Biochemist: The site on this Nocardioides nucleotidyltransferase mixes tryptophan, prolines and other nonpolar residues with charged side chains and loop backbone. How can a 64-residue minibinder cover the greasy parts without stranding polar groups that give up their water?

The target is: MKELDAGSVVDLLQTLHDRLFARSARVGLYVVGGAAMLLAHGRQLGTGDVDVAGSTPATDEVARDVAIERGLAMGWLNAAAAPWVPPSPECAQARPGTEGLTVHVAPPRHLLAMKLAAWRPKDEEDLVDLLQACDLSTATAEEVADVLYEVYTVEDSLPGLLSVPGSDPEQTRVEAVARARDALALL

The starting binder is: MYDFMKKFMKKNAKIKSKEELLKLSIEFNEYFKENAEDSEDDIWLYNKGLKDLKLAYEYLEKKQ

In silico complex, binder last:
Amino acid sequence: MKELDAGSVVDLLQTLHDRLFARSARVGLYVVGGAAMLLAHGRQLGTGDVDVAGSTPATDEVARDVAIERGLAMGWLNAAAAPWVPPSPECAQARPGTEGLTVHVAPPRHLLAMKLAAWRPKDEEDLVDLLQACDLSTATAEEVADVLYEVYTVEDSLPGLLSVPGSDPEQTRVEAVARARDALALL
Amino acid sequence: MYDFMKKFMKKNAKIKSKEELLKLSIEFNEYFKENAEDSEDDIWLYNKGLKDLKLAYEYLEKKQ
Repeated sequence: MKELDAGSVVDLLQTLHDRLFARSARVGLYVVGGAAMLLAHGRQLGTGDVDVAGSTPATDEVARDVAIERGLAMGWLNAAAAPWVPPSPECAQARPGTEGLTVHVAPPRHLLAMKLAAWRPKDEEDLVDLLQACDLSTATAEEVADVLYEVYTVEDSLPGLLSVPGSDPEQTRVEAVARARDALALL
Repeated sequence: MYDFMKKFMKKNAKIKSKEELLKLSIEFNEYFKENAEDSEDDIWLYNKGLKDLKLAYEYLEKKQ
């Protein structure tokens, strides 16, 4: 199975909900990455996985059962981006609530910030889409870099996320602007 | 894996000495030896951590 479309992602999340509900589990998932783009932000192309924060061992067990049943990759539900998810009111909306699954999808500015911080070559199409979704296609590198500071408000997290040793605020800004400039150059 | 990387990145950004960096480097490599799989994501995380450790080392060399 190559890629998941929006309908497939919704169906998979519904299946997770039903099984977690049957177990009286309460799980919150904050959806990021390509699945977030599909679900809420206008992406038409599929995604290879559903990248989340907030998964639990019980959720991971159900996800593995579903992968076997449906012939999906064992890591279709994964948390690879979780280190970059900002502690914020946005991700707090995905905290566990009623039985089953509570889902919150990250907004475009948060997705953009996460992609700037955890830049992988495979993410370059998403960066272009996110700049457009955030109305930043004609912005300066400084304006795009400001999104990192807007999203990552915990003072001591951004230098480490950008690989800046010594937590130097001036070098952190230089790196943020450099990544923003590189993203704009993909346009 | 992701909790470890989040803490690692914070520790690395606050490194004050080569002694601390050595301890962090050992911890990093032992963690990945025991927990990493041969997956694209884990390989990428390992390489990112190595790059971060290298940058921290270069930073400490410059301060001396």

Structural biologist: It approaches mainly with helices 1 and 3. All structures and outcomes here come from a prediction model, so real binding may differ. Each mutant is compared with the template, the best design so far.

Biochemist: What does Met9Gln + Lys14Glu do in the binder's helix 1?

Structural biologist: Predicted affinity is lower. Met9 packs against the target's Pro83, Trp84, Gly160 and Leu161, whereas polar Gln9 keeps only Gly160. Glu14 also gives up the lysine's salt bridge to target Asp156. Either loss could be responsible.

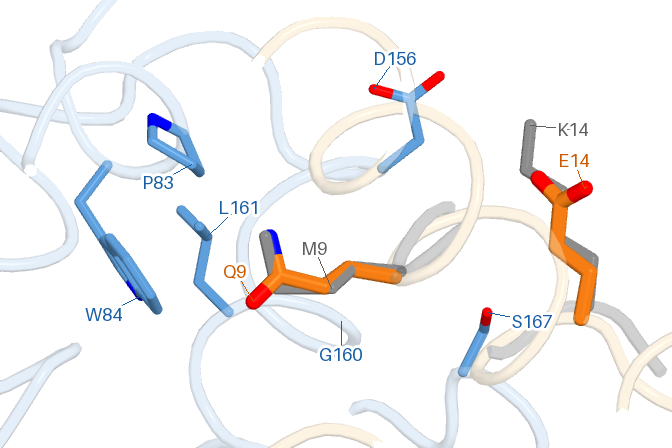
Met9Gln + Lys14Glu near Trp84, Gly160 and Asp156, with old side chains gray, new ones orange and target residues blue. Each close-up shows one of several predicted models, with close polar atoms joined by dashes; the text counts only contacts that most of the models share.

Biochemist: And Lys6Ser, in the same helix?

Structural biologist: It is predicted to be harmless, and the template stays. Lys6 only grazes the target's Pro83 and Val85, and serine still brushes Pro83, so there is little to lose.

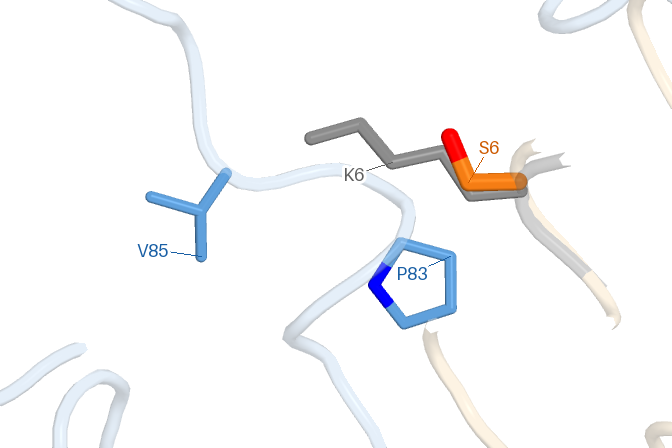
Lys6Ser beside target Pro83 and Val85.

Biochemist: What about Lys14Ala?

Structural biologist: It ranks about the same and is not kept. The salt bridge to target Asp156 disappears, as does the contact of binder Trp44 with target Ala118. That bridge seems dispensable, which points to Gln9, or the acid at 14, as the earlier problem.

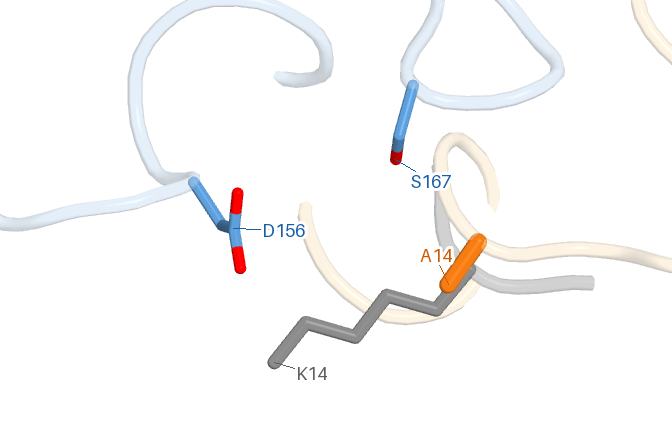
Lys14Ala with target Asp156 and Ser167.

Biochemist: In helix 3, how does Asp41Glu + Trp44Gln fare?

Structural biologist: It is a poorer predicted binder, with no reliable placement on the target. Asp41 pairs with the target's Arg120 and Lys122, while Trp44 lies against Trp84, Ala118 and Arg120. Losing the broad indole ring is a plausible cause, but the longer acid may contribute.

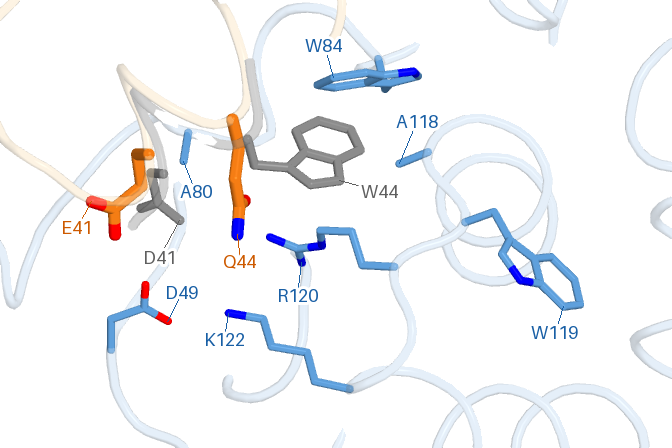
Asp41Glu + Trp44Gln near target Trp84, Ala118, Arg120 and Lys122.

Biochemist: What happens with Lys48Glu?

Structural biologist: This is expected to reduce affinity. Lys48 rests on target Trp84 and hydrogen bonds to Ser163. Glutamate makes no lasting contact, and binder Lys14 loses its salt bridge too. The site appears to suit a long chain ending in a hydrogen bond donor.

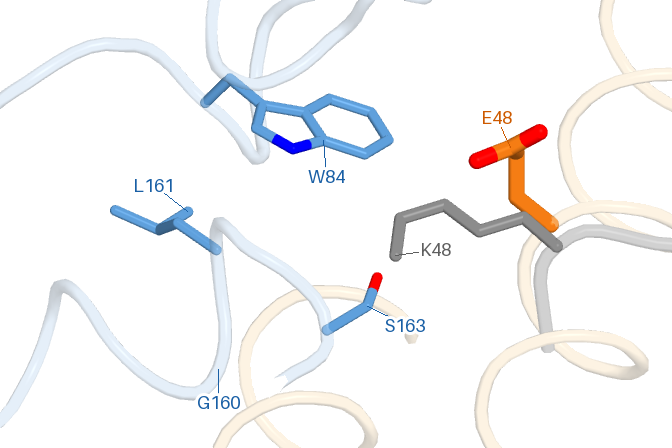
Lys48Glu with target Trp84 and Ser163.

Biochemist: And Met9Leu?

Structural biologist: Predicted affinity is essentially unchanged, so the template stands. Leucine holds on to the target's Trp84 and Gly160, though not Pro83 or Leu161. Staying nonpolar and covering Trp84 may be enough here.

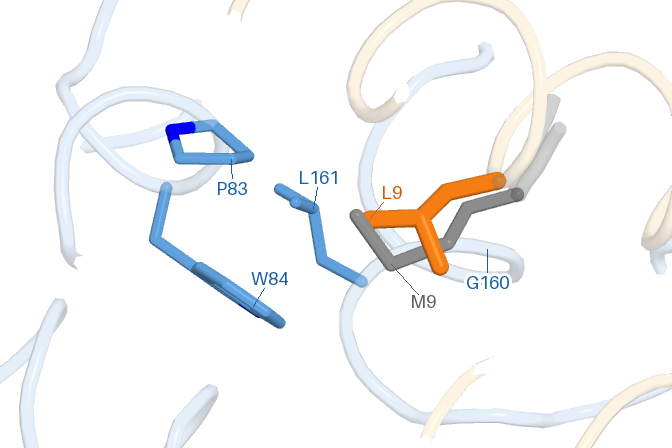
Met9Leu among target Pro83, Trp84, Gly160 and Leu161.

Biochemist: What comes of Lys6Glu + Lys10Leu + Leu55Asp?

Structural biologist: That mutant ranks lower. Before and after, these positions only skim the target: 6 near Pro83, 10 near Asp156, and 55 near Ser163 and Pro165. The contacts do not explain the drop.

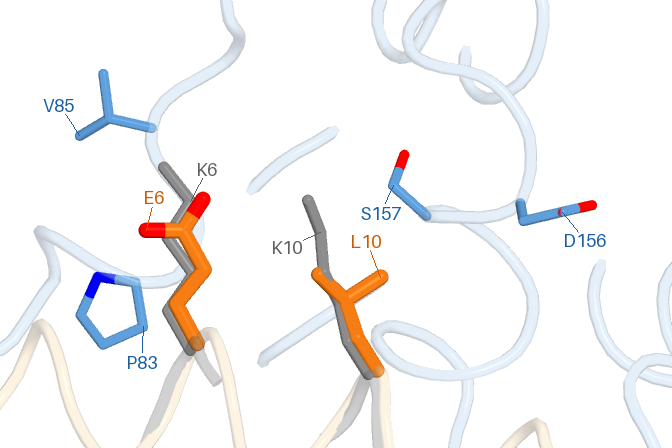
Lys6Glu and Lys10Leu near target Pro83, Val85, Asp156 and Ser157.

Biochemist: How about Ala13Ser + Asp52Asn + Leu55Ile?

Structural biologist: The combination is predicted to be harmful. Ser13 preserves alanine's backbone hydrogen bonds to the target's Gly166 and Ser167, and Ile55 gains packing on Pro165. Asn52 still bonds to Ser163 but no longer packs against it. Meanwhile binder Lys48 trades Ser163 for the Ala118 backbone, and Met9 loses Leu161. A looser hold on Ser163 might be the cost.

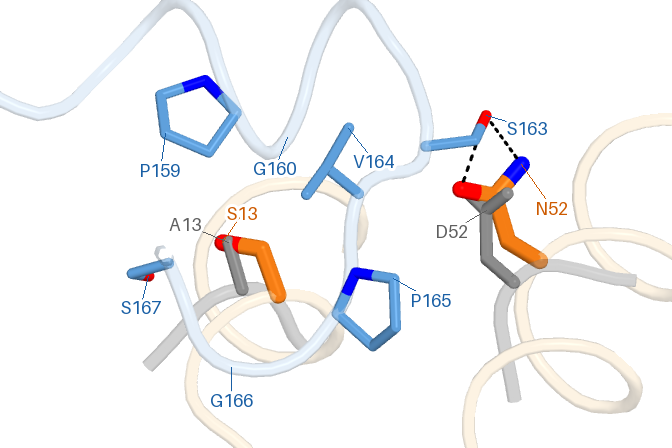
Ala13Ser and Asp52Asn along target Pro159, Ser163, Gly166 and Ser167.

Biochemist: And Tyr2Phe + Lys6Glu + Ala13Leu?

Structural biologist: Predicted affinity is far lower, and the binding position becomes uncertain. In the template, Tyr2 covers the target's Ala79, Ala82 and Pro83, Lys6 is peripheral, and Ala13 sits by Pro159 with its backbone bonded to the target loop. Leucine might crowd that close approach, though it is not changed alone.

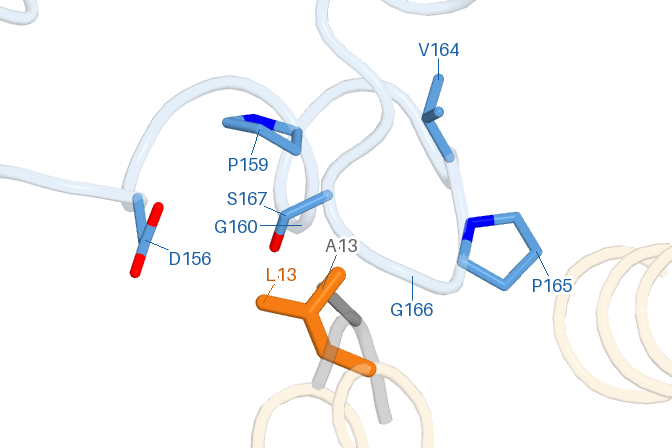
Ala13Leu beside target Pro159, Gly166 and Ser167.

Biochemist: What does Met9Leu + Asp52Arg + Leu55Glu give?

Structural biologist: A much poorer predicted binder, for which no dependable complex emerges. Leu9 is tolerated by itself, so suspicion falls on helix 3. Arginine replaces the short acid that bonds to target Ser163, and Glu55 puts a charge where leucine brushes Pro165.

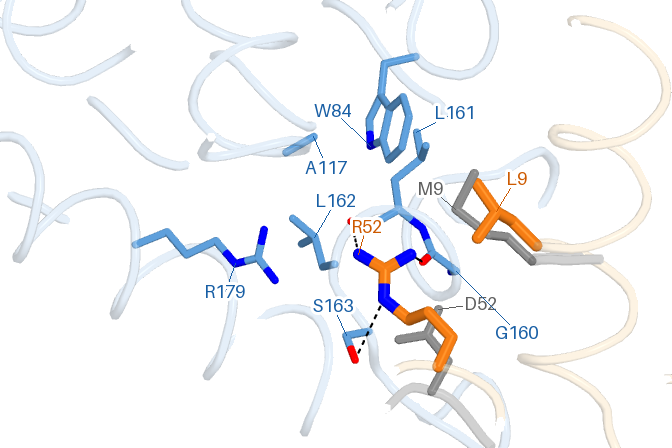
Asp52Arg and Met9Leu near target Trp84, Ser163 and Arg179.

Biochemist: What about Tyr2Glu + Lys6Ser?

Structural biologist: This ranks higher and becomes the template. Glu2, in the binder's opening loop, abandons tyrosine's packing on the target's Ala79, Ala82 and Pro83, while Ser6 now hydrogen bonds to the Pro83 backbone. Lys6Ser alone is neutral, so the gain seems to need Glu2, perhaps because removing the ring lets serine settle closer.

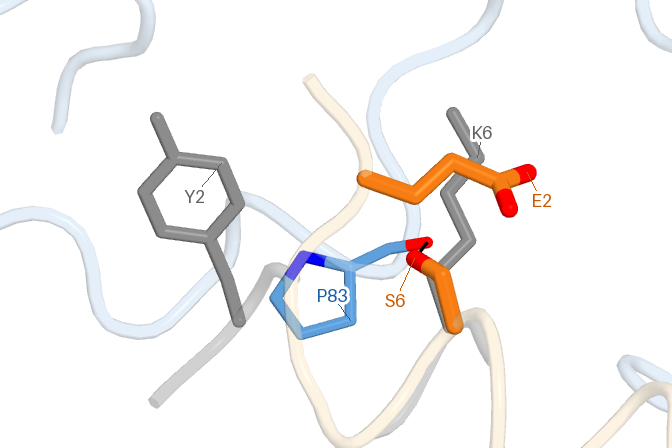
Tyr2Glu + Lys6Ser by target Pro83, with the old binder laid onto the new pose.

Biochemist: And Ala13His + Glu40Asp on that template?

Structural biologist: The pair is expected to reduce affinity. His13 retains the backbone bonds and adds hydrogen bonds to the target's Ser167 and Asp156 backbone, plus packing on Asp156 and Gly160. Asp40 loses glutamate's faint contact with Lys122. The contacts give no clear reason, although burying histidine may cost more than its bonds repay.

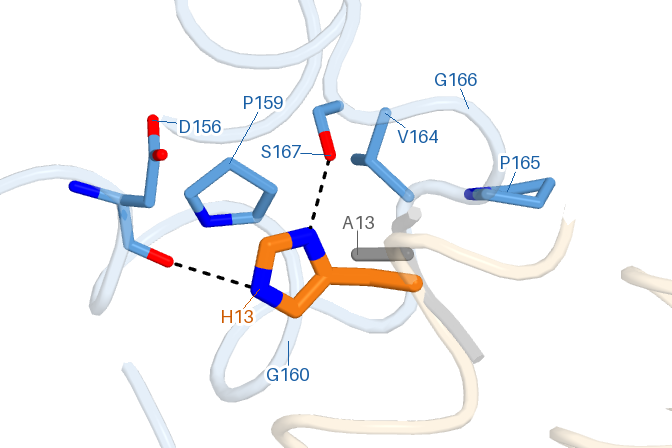
Ala13His among target Asp156, Pro159, Gly160 and Ser167.

Biochemist: How does Asn12Phe do, in helix 1?

Structural biologist: It is a better predicted binder and is carried forward. Asn12 has no persistent partner on the target, but phenylalanine spreads over Gly160, Ser163, Val164 and Pro165, and binder Met9 regains Pro83. The ring probably helps by burying surface that the small amide leaves unused.

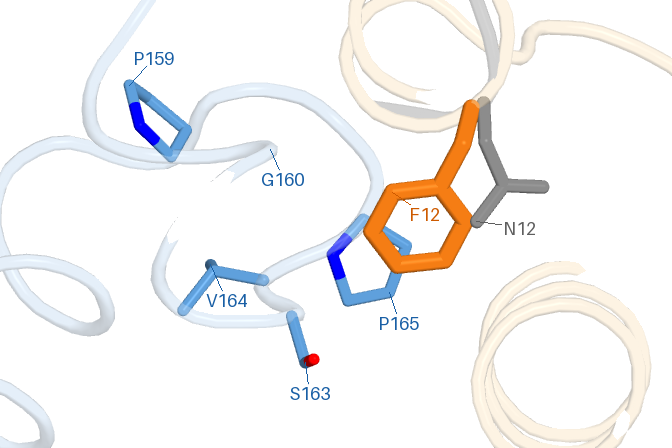
Asn12Phe with target Gly160, Ser163, Val164 and Pro165.

Biochemist: What is the effect of Met9Ile + Asp41Asn + Lys48Arg?

Structural biologist: Together they are expected to enhance affinity, giving a new template. Ile9 keeps the target's Trp84, Gly160 and Leu161 but drops Pro83. Asp41 pairs with Arg120 yet lies near the like-charged Asp49, whereas neutral Asn41 hydrogen bonds to Asp49, Asn78 and Arg120. Arg48 maintains the Trp84 and Ser163 contacts, and its guanidinium also reaches the backbone of Ala117 and Leu161. Elsewhere, binder Leu45 gains Ala80 and Ala13 loses Pro159. Relieved repulsion and better satisfied carbonyls are both plausible, but the credit cannot be divided.

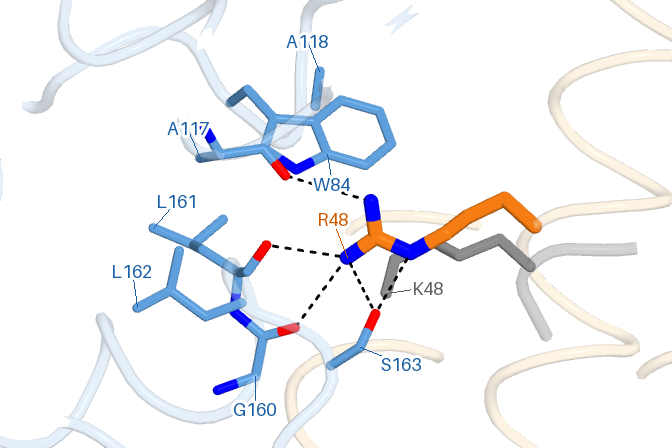
Lys48Arg with target Trp84, Ala117, Leu161 and Ser163.

Biochemist: And Phe12Tyr + Ala13Asn + Arg48Val?

Structural biologist: That mutant ranks far lower. Tyr12 keeps its packing and adds a bond to the backbone of target Ser163. Asn13 bonds to Gly160 and Ser167 but loses the backbone pairing with Gly166 and Ser167. Val48 still touches Trp84 but forfeits all of arginine's hydrogen bonds, and binder Asn41 lets go of Asp49. Those losses likely outweigh the additions.

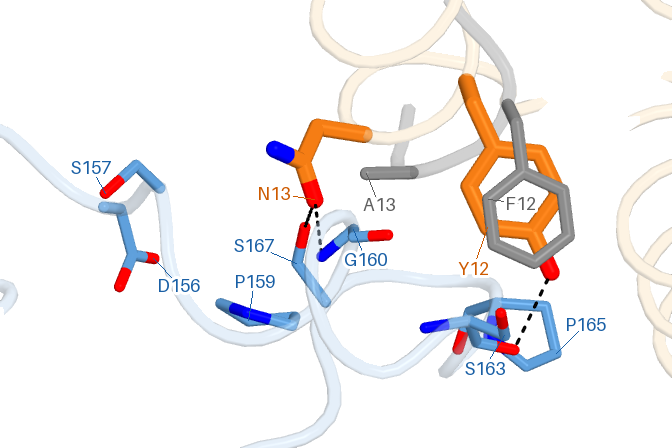
Phe12Tyr and Ala13Asn near target Gly160, Ser163, Pro165 and Ser167.

Biochemist: What about Ala13Val + Leu45Tyr?

Structural biologist: Predicted affinity falls. Val13 packs on the target's Pro159, Gly160 and Ser167, and keeps the backbone bond to Gly166 but not those to Ser167. Tyr45 retains Ala80 and Trp84 and adds a bond to the Ala80 backbone. However, binder Asn41 loses Asp49 and Arg48 loses Ala117, suggesting that the extra bulk disturbs the polar fit.

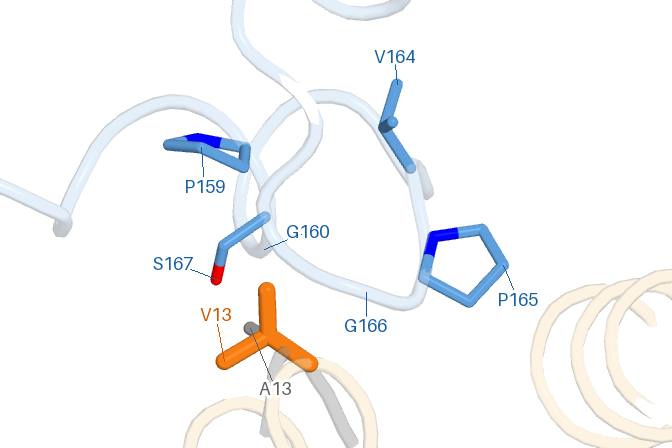
Ala13Val beside target Pro159, Gly160, Gly166 and Ser167.

Biochemist: And Leu45Val + Arg48Met?

Structural biologist: These are predicted to be harmful. The shorter Val45 touches target Ala80 but falls short of Trp84. Met48 lies on Trp84 yet cannot replace arginine's bonds to Ala117, Leu161 and Ser163. As with valine at 48, packing alone seems insufficient, though the second substitution may share the blame.

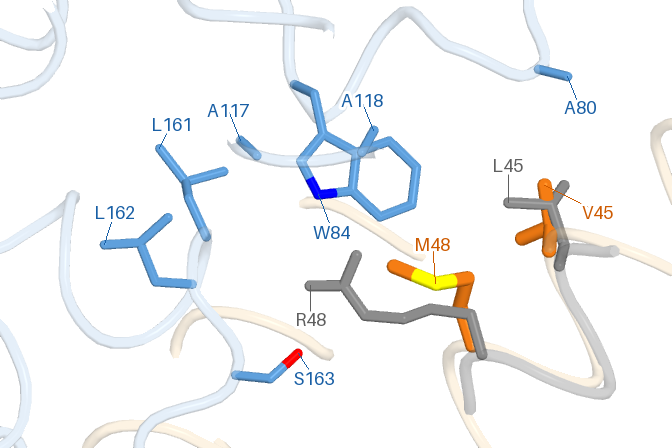
Leu45Val + Arg48Met with target Ala80, Trp84, Ala117, Leu161 and Ser163.

Biochemist: Which design comes out best overall?

Structural biologist: The one carrying Tyr2Glu + Lys6Ser + Met9Ile + Asn12Phe + Asp41Asn + Lys48Arg. It ranks far above the start, with a confidently predicted interface.

Its sequence is: MEDFMSKFIKKFAKIKSKEELLKLSIEFNEYFKENAEDSENDIWLYNRGLKDLKLAYEYLEKKQ

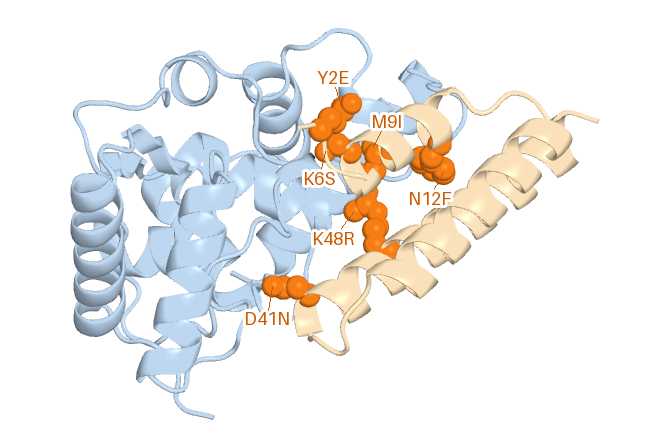
The final complex, target pale blue and binder pale orange, with side chains that differ from the start as orange spheres.

Biochemist: So what does this target want from a binder?

Structural biologist: The predictions favor nonpolar cover for the target's Trp84, supplied by binder Ile9, Trp44 and Leu45, and aromatic rings against the loop around Pro165, supplied by Phe12 and Tyr59. They favor alanine at binder position 13, where the backbone pairs with the target's Gly166 and Ser167. Every mutant with a larger residue there ranks lower, although each has other substitutions too.

Among the polar positions, they favor a long donor such as arginine at 48, reaching target Ser163 and nearby backbone, with Asp52 also holding Ser163. A neutral amide at 41 appears to suit the mixed charges of the target's Asp49 and Arg120, while binder Glu40 pairs with Lys122. Small Ser6 is favored in company with Glu2, and the salt bridge from Lys14 looks optional.

They argue against an acid at 48 and, less directly, against nonpolar residues there, glutamine at 9 or 44, arginine at 52 and acids at 55. Extra contacts do not guarantee higher predicted affinity, especially when they come at the expense of existing hydrogen bonds.